Researcher: The target is RNA polymerase subunit sigma-70 from Pseudomonadota, possibly just one domain: MPGKPDELFRSDLVALVPKLRRFAQSLTGNRQDGDDLVQAACEKALRNAAQFVPGTRMDSWMYRIIQTLWIDDRRRNRTRGTAIDPEDAYLSDEGRAANLPEDRMMLAQTRRAMADLPENQREVLALVAIEGLSYKDAAETLAIPVGTVMSRLSRAREALLPKLGLSQGRRQ

The starting minibinder is: MKKEEKKEAIEILKEISYALSVLIWLLDDMAKKTKDGEKKKKIKKRLKSAKKLKKEVKKAIKKLEE

Computed backbone of the complex, before any changes:
């Protein structure tokens, strides 16, 4: 077989793109930077397809490539999170009614805080909270111990919870 | 709506949906760990509201994708 990526490899990679985009956008805090990261990761994967071990999980391999590129980019140049406005123009009448001012404030604070998390905390958060992976599956994906996933999530909660603005300990 | 504007709207709504997933995850954890009944009730109210908004955001995405 040639040393170039075969059609099955390319097909499998393309099928992962929606998941990769969700993960990357969660890390970068905005659509454009997330898409750029996915593009870079796919290019690297295609150039280095021979490094992929057949029979192993391609999503784990791709998450690791994305993580590595994002960590390298963060050390060189910090990616600014974009404030989000769940603007009424995109929602139906029911959606606009459901978008209460209090919830918009909490959502804005959550997005802002996510962008400021250390990258190792944001990546486990994305896998567990957004992708819905178990702690064990997230640990496997990132090639770290389960205990490390748990401690990073605990620190992410500690960083994010105060930013929600709930009156949860101050008044009592 | 222009095709470019529709694509951008979908991406914005997807980013909102991701942030809502994190918020729901935080609120769910807080609700389980909070012993004070008044605080727990307040947290559960926000959790229900966030879940409702996420459903509406997902509907909006689906409508734009059709």
């Amino acid at each position: 077989m040639p040393g170039k990526p075969d059609e099955l490899f390319r097909s499998d990679l393309v099928a992962l793109v929606p998941k990769l985009r969700r993960f990357a956008q969660s890390l970068t805090g905005n659509r454009q930077d997330g898409d750029d990261l996915v593009q870079a990761a796919c290019e690297k994967a295609l150039r280095n397809a021979a490094q992929f071990v057949p029979g192993t999980r391609m999503d784990s391999w791709m998450y690791r490539i994305i993580q590595t590129l994002w960590i390298d980019d963060r050390r060189r140049n910090r990616t600014r999170g974009t404030a989000i406005d769940p603007e009424d123009a995109y929602l139906s009448d029911e959606g606009r009614a459901a978008n209460l001012p209090e919830d918009r404030m909490m959502l804005a604070q959550t997005r802002r805080a996510m962008a400021d998390l250390p990258e190792n905390q944001r990546e486990v958060l994305a896998l567990v909270a957004i992708e819905g992976l178990s702690y064990k599956d997230a640990a496997e994906t990132l090639a770290i111990p389960v205990g490390t996933v748990m401690s990073r999530l605990s620190r992410a909660r500690e960083a994010l919870l105060p930013k929600l603005g709930l009156s949860q300990g101050r008044r009592q | 709506m222009k095709k470019e504007e529709k694509k951008e709207a979908i991406e914005i709504l997807k980013e909102i949906s991701y942030a809502l997933s994190v918020l729901i995850w935080l609120l769910d954890d807080m609700a389980k760990k909070t012993k004070d009944g008044e605080k727990k009730k307040k947290i559960k109210k926000r959790l229900k509201s966030a879940k409702k908004l996420k459903k509406e955001v997902k509907k909006a995405i689906k409508k734009l994708e059709e």

How does it sit?

Modeller: All structures and binding changes here are computed predictions, not laboratory measurements. The binder's first helix lays V22, L23, W25, L26 and M30 along a largely hydrophobic target surface that includes M106, L125, I130 and L161. Binder E11, E15 and D29 form salt bridges with target R21, R111 and R157, respectively. The second helix meets the target around A98 and D103. Each trial builds on the best design so far, the reference, and is compared with it.

Researcher: Is binding lost with Y18T+K33R?

Modeller: No, predicted binding improves, and this becomes the reference. On the first helix, the smaller T18 keeps tyrosine's contact with target I130 but leaves target R22. R33, like the lysine, sits near positively charged target R157. The binder also shifts, perhaps because position 18 is less bulky, but neither substitution is tested alone.

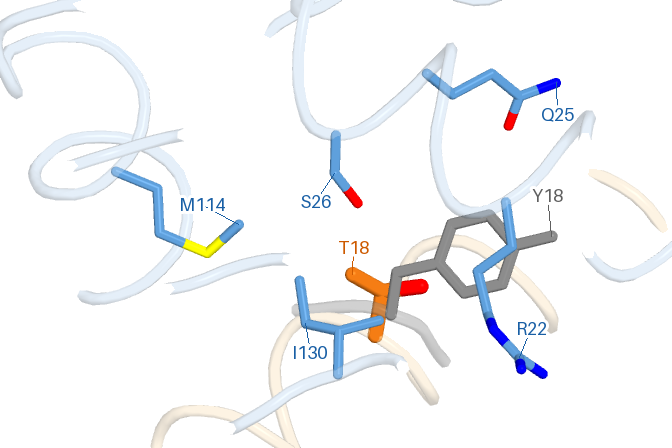
Y18T, with the old side chain gray, the new one orange, and target residues including R22 and I130 blue. Only one of the repeated predictions is pictured each time, with dashes for its possible hydrogen bonds; a bond that most other predictions lack is treated as absent in the text.

Researcher: E11D+M30R: good idea or bad idea for binding?

Modeller: Bad idea; predicted binding drops sharply. D11 keeps a salt bridge with target R31 but loses the one with R21. Where M30 rested against target L161 and L166, arginine hydrogen-bonds to the L166 backbone. Putting a charge on that greasy patch may be the larger cost.

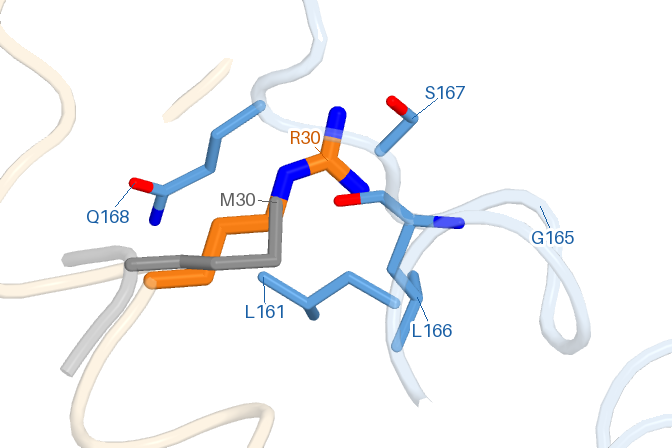
M30R beside target L161 and L166.

Researcher: Is binding enhanced by E11S+R33K+R46T?

Modeller: No, it is predicted to diminish. S11 gives up the salt bridges to target R21 and R31, T46 loses the second helix's light contact with target E102, M106 and L166, and K33 stays near target R157. Several small losses may be adding up.

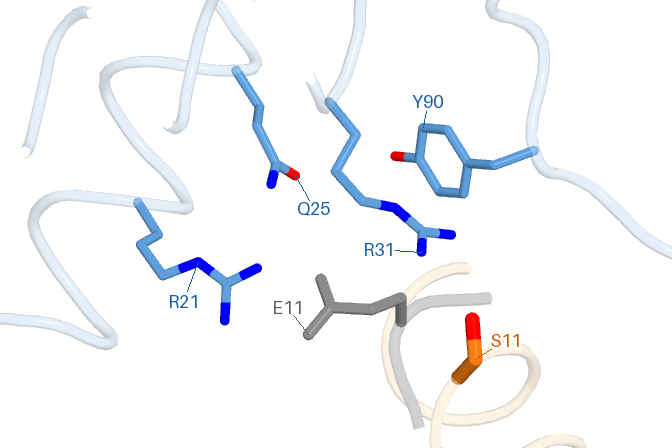
E11S beside target R21 and R31.

Researcher: Report the expected outcome of L23E+L27M.

Modeller: Binding is likely much impaired. L23 lay against target M106; glutamate also reaches target L107 and hydrogen-bonds to T110. M27 only grazes target L166, where leucine sat snugly. The new hydrogen bond probably cannot repay the cost of stripping water from a carboxylate among hydrophobic residues.

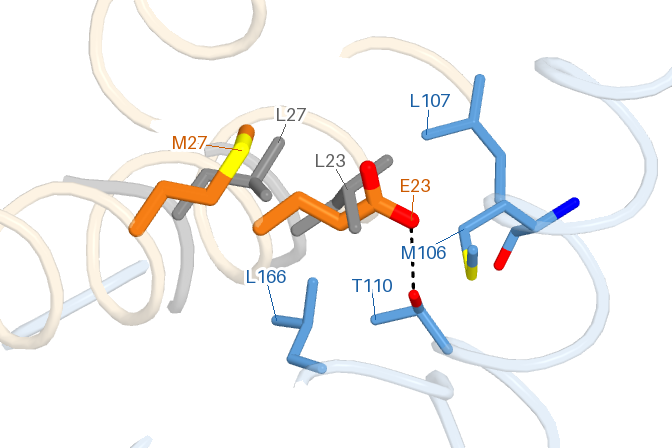
L23E+L27M with target M106, L107, T110 and L166.

Researcher: What's the verdict on S21A+L26A?

Modeller: Unfavourable, with far weaker predicted binding. Position 21 brushes target A129 and I130 either way. L26, however, nestled among target R157, L160, L161 and L166, while alanine scarcely reaches L161 and L164. An underfilled pocket is the likely explanation.

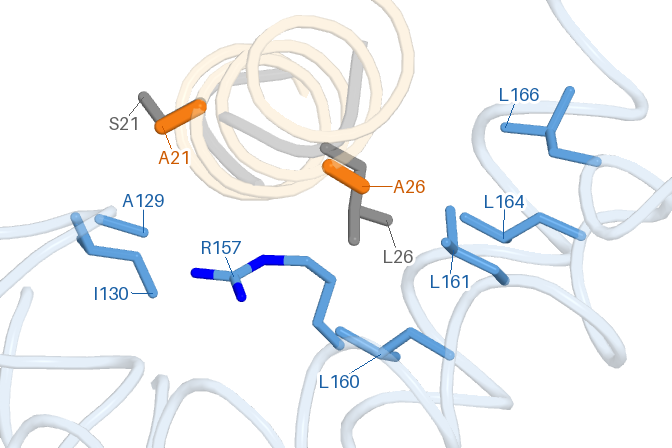
S21A+L26A with target A129, I130, R157, L160 and L161.

Researcher: Does I16T+A60E lose or gain affinity?

Modeller: It gains predicted affinity and becomes the reference. T16 keeps a faint contact with target L107 and drops one with A97, while position 60, on the second helix, has no stable partner before or after. The contacts do not explain this gain.

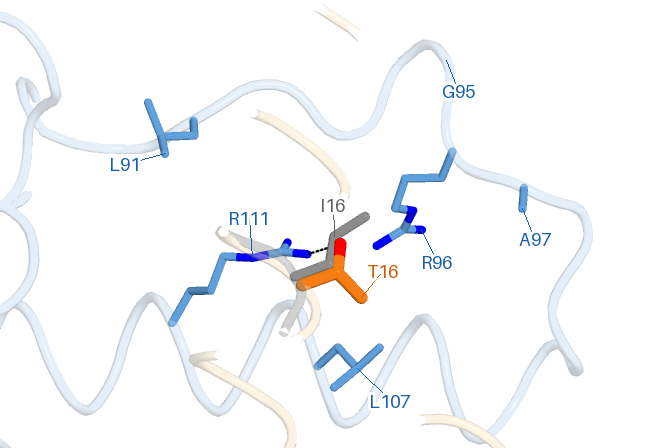
I16T near target A97 and L107.

Researcher: Is binding lost with E15M+L26W+S49K?

Modeller: Yes, modelled binding declines steeply. M15 trades a salt bridge with target R31 for contact with R111, and K49, like serine, only skims the target. W26 extends to target L164 and G165 and hydrogen-bonds to the R157 backbone, but binder M30 loses target L161 and L166. The large ring may gain its contacts by displacing a neighbour.

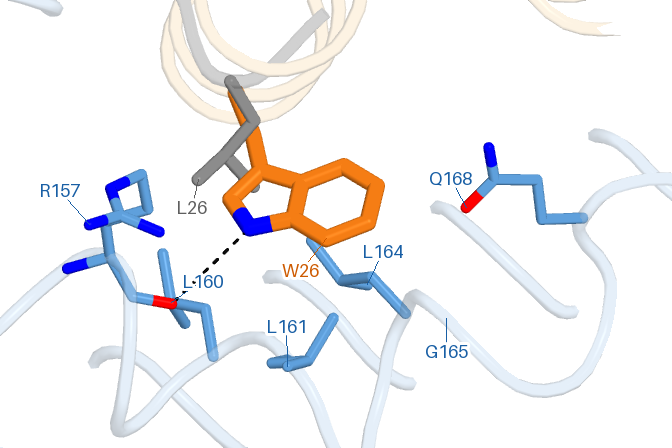
L26W among target R157, L160, L161 and L164.

Researcher: Is T18L+L53N a good idea or a bad one?

Modeller: A bad one; computed binding falls a long way. L18 adds target R22 and Q25 to its I130 contact, while binder E8 and E11 lose salt bridges. N53 grazes target D103, where leucine had no lasting contact. Bulk at 18 may disturb the fit, consistent with the earlier tyrosine, though L53N could contribute.

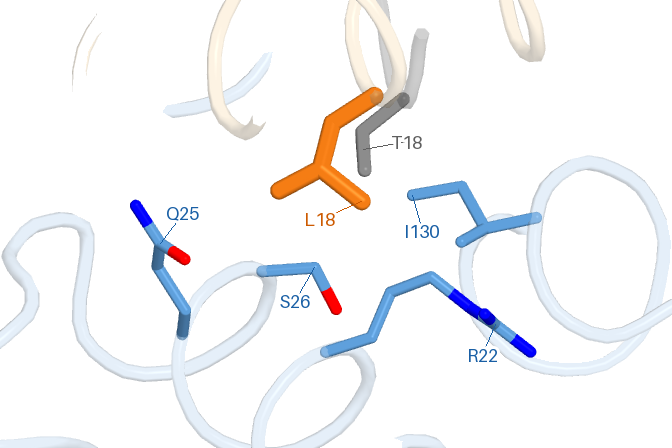
T18L beside target R22, Q25 and I130.

Researcher: Does V22A+R46K enhance binding?

Modeller: No, predicted binding is greatly diminished. V22 fitted among target T110, M114, L125 and I130, and alanine retains only M114. K46 keeps arginine's charge and light contacts, so lost hydrophobic packing at 22 is the likelier cause.

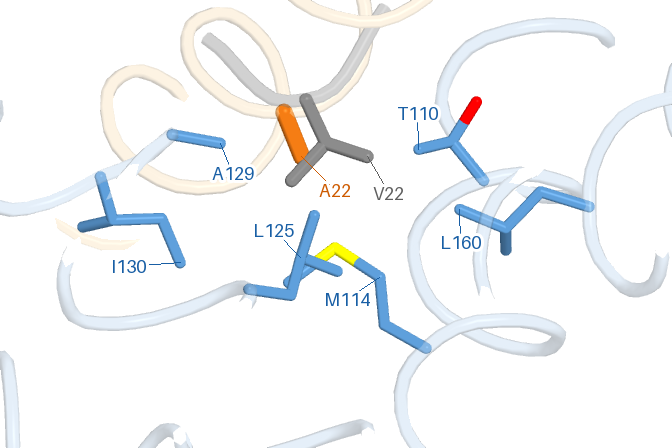
V22A among target T110, M114, L125 and I130.

Researcher: Give the expected outcome of L13N+A19Y+S49K.

Modeller: Binding is likely improved, and all three enter the reference. N13 hydrogen-bonds to the target backbone at G95 and A97, where leucine had no stable partner. Y19 lies against target T110, R111 and M114, a surface alanine hardly reached. K49 replaces a glancing contact with salt bridges to target E102 and D103. Each suits its surroundings, but the credit cannot be divided.

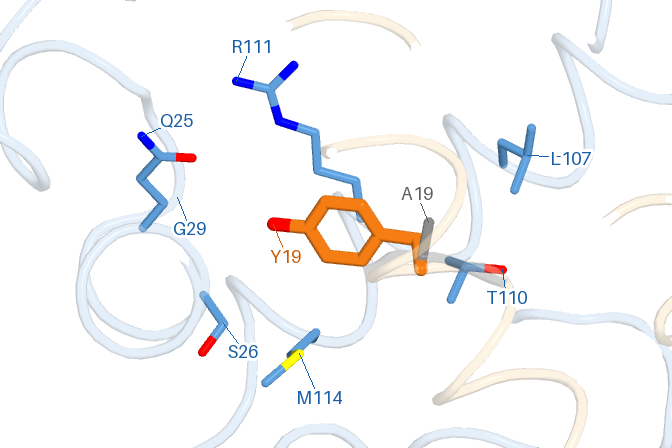
A19Y beside target T110, R111 and M114.

Researcher: What's the verdict on E11Q+L20A?

Modeller: Neutral; predicted binding is about the same. Q11 exchanges the salt bridge with target R21 for a hydrogen bond to Q25, and A20 largely withdraws from target L107. Binder L23 now meets that leucine and binder E15 pairs with target R111, which may compensate. The reference stays.

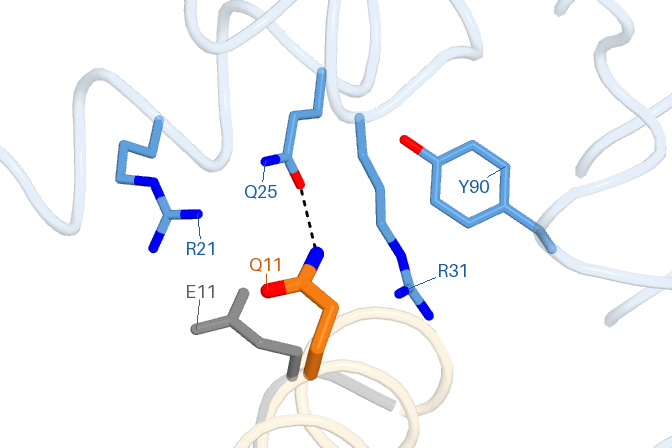
E11Q with target R21, Q25 and R31.

Researcher: Does E5L+E8R+T34S gain or lose affinity?

Modeller: It loses predicted affinity. Reversing the charge at 8, early in the first helix, removes a salt bridge with target R31 and leaves only a faint contact with target E87. That plausibly matters most, since position 5 merely stops brushing target L91 and loop position 34 stays off the interface.

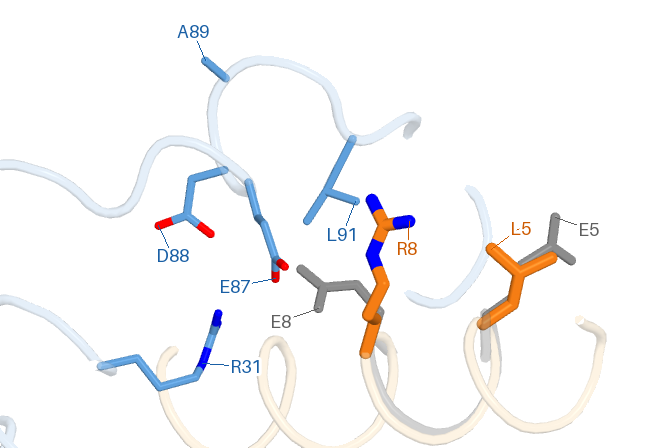
E5L+E8R near target R31, E87 and L91.

Researcher: Is binding lost with E11Q+L53M?

Modeller: No, it is predicted to be preserved, though neither substitution is kept. Q11 still leans on target R31 without the R21 salt bridge, and M53 keeps target D103 while leaving A98. Both lost contacts appear dispensable here.

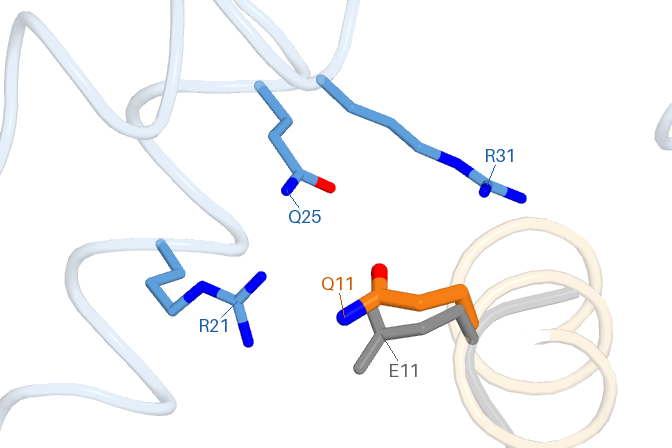
E11Q near target R21, Q25 and R31.

Researcher: E11Q+K35S+R46S: good idea or bad?

Modeller: Neither, really. Modelled binding holds steady, and the reference stands. Q11 again loses target R21, S46 lets go of target L166, and loop position 35 has no stable contact either way. Binder M30 regains target L161, possibly offsetting the losses.

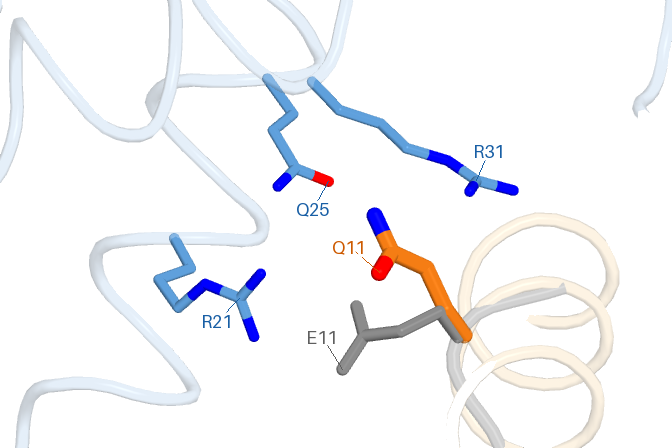
E11Q alongside target R21, Q25 and R31.

Researcher: Is binding enhanced by E15S+V22M?

Modeller: No, it is expected to be far weaker. S15 loses the salt bridge to target R31. M22 leaves target T110 for M114 and L125, keeping I130, and the binder shifts: its L23, W25 and L26 lose target M106, R157 and L161, respectively. The longer methionine may unseat the helix, although its effect is not isolated.

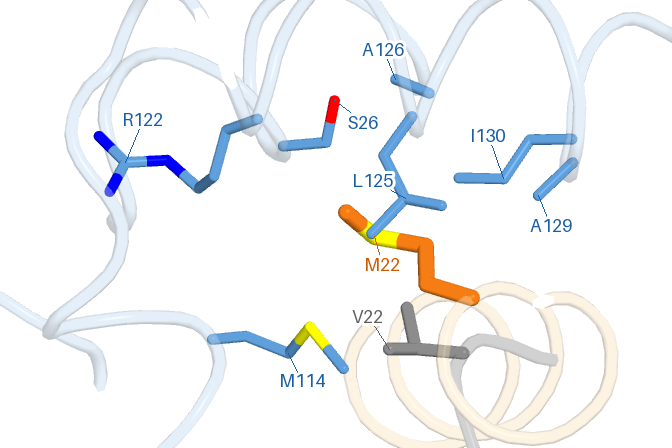
V22M among target M114, L125 and I130.

Researcher: Report the expected outcome of W25F+D29S+R33K.

Modeller: Binding is likely comparable, so the reference is unchanged. F25 keeps target L125, A129 and L153 and swaps R157 for V128. S29 loses the salt bridge to target R157, while K33 remains near that like charge. A smaller aromatic ring seems sufficient in this combination.

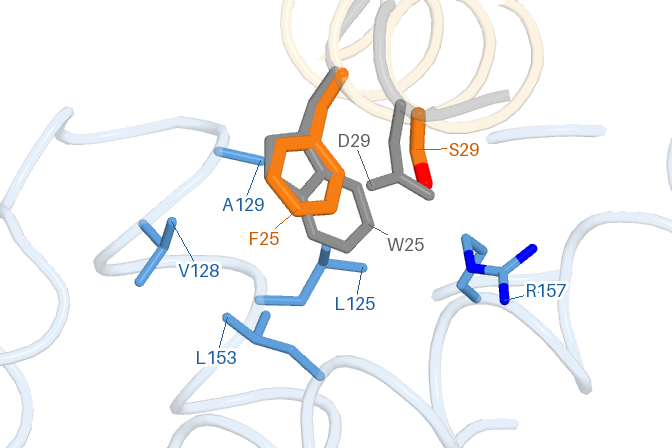
W25F+D29S with target L125, V128, A129, L153 and R157.

Researcher: What's the verdict on E15D+K35R?

Modeller: Neutral, with predicted binding essentially unchanged, and neither is carried forward. The shorter D15 loses the salt bridge to target R31 and just reaches target R111, while position 35 stays clear of the target. That bridge appears not to be essential.

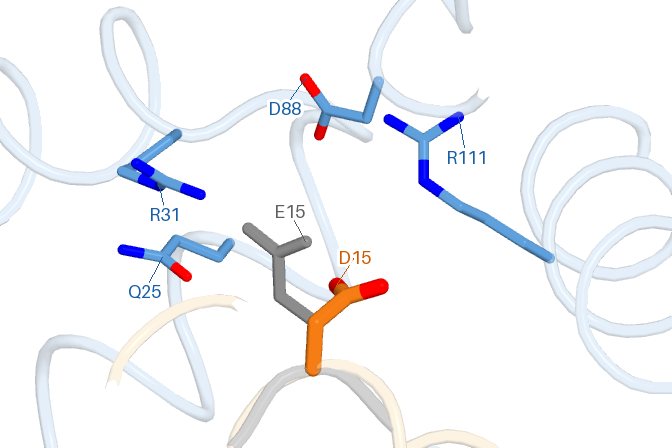
E15D near target R31 and R111.

Researcher: Which design is best overall?

Modeller: The one carrying L13N+I16T+Y18T+A19Y+K33R+S49K+A60E, which has a confidently modelled interface and is predicted to bind far better than the start: MKKEEKKEAIEINKETSTYLSVLIWLLDDMAKRTKDGEKKKKIKKRLKKAKKLKKEVKKEIKKLEE

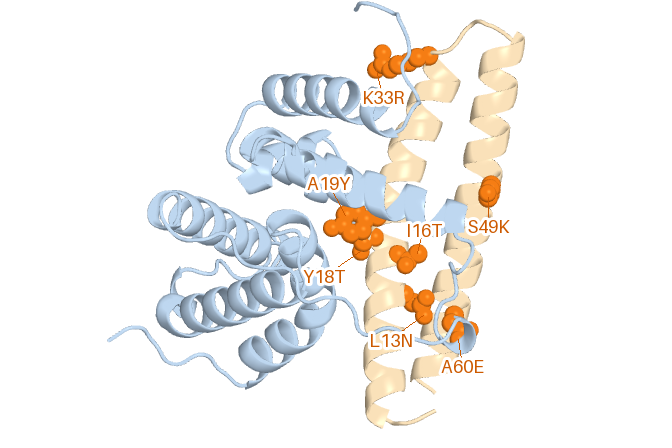
The final complex, with the target pale blue, the binder pale orange, and side chains that differ from the start as orange spheres.

Researcher: What does this target want from a binder?

Modeller: The predictions favour a closely fitted hydrophobic face on the first helix, though each position's role is inferred from combined substitutions. That means compact V22 against target T110 and I130, nonpolar L23 against target M106, an aromatic at 25 by target L125 and L153, leucine at 26 by target L160 and L161, and M30 against target L166.

Around that core, they favour a small threonine at 18, an acid at 8 facing target R31, and the combination of N13 for backbone hydrogen bonds, Y19 for packing and K49 for target E102 and D103. Other salt bridges look negotiable, since binder Q11, D15 and S29 are tolerated.

The changes to avoid, on these predictions, are charge at 23 or 30, bulk at 18, and either shrinking or enlarging 22 or 26, even when the new side chain touches more of the target.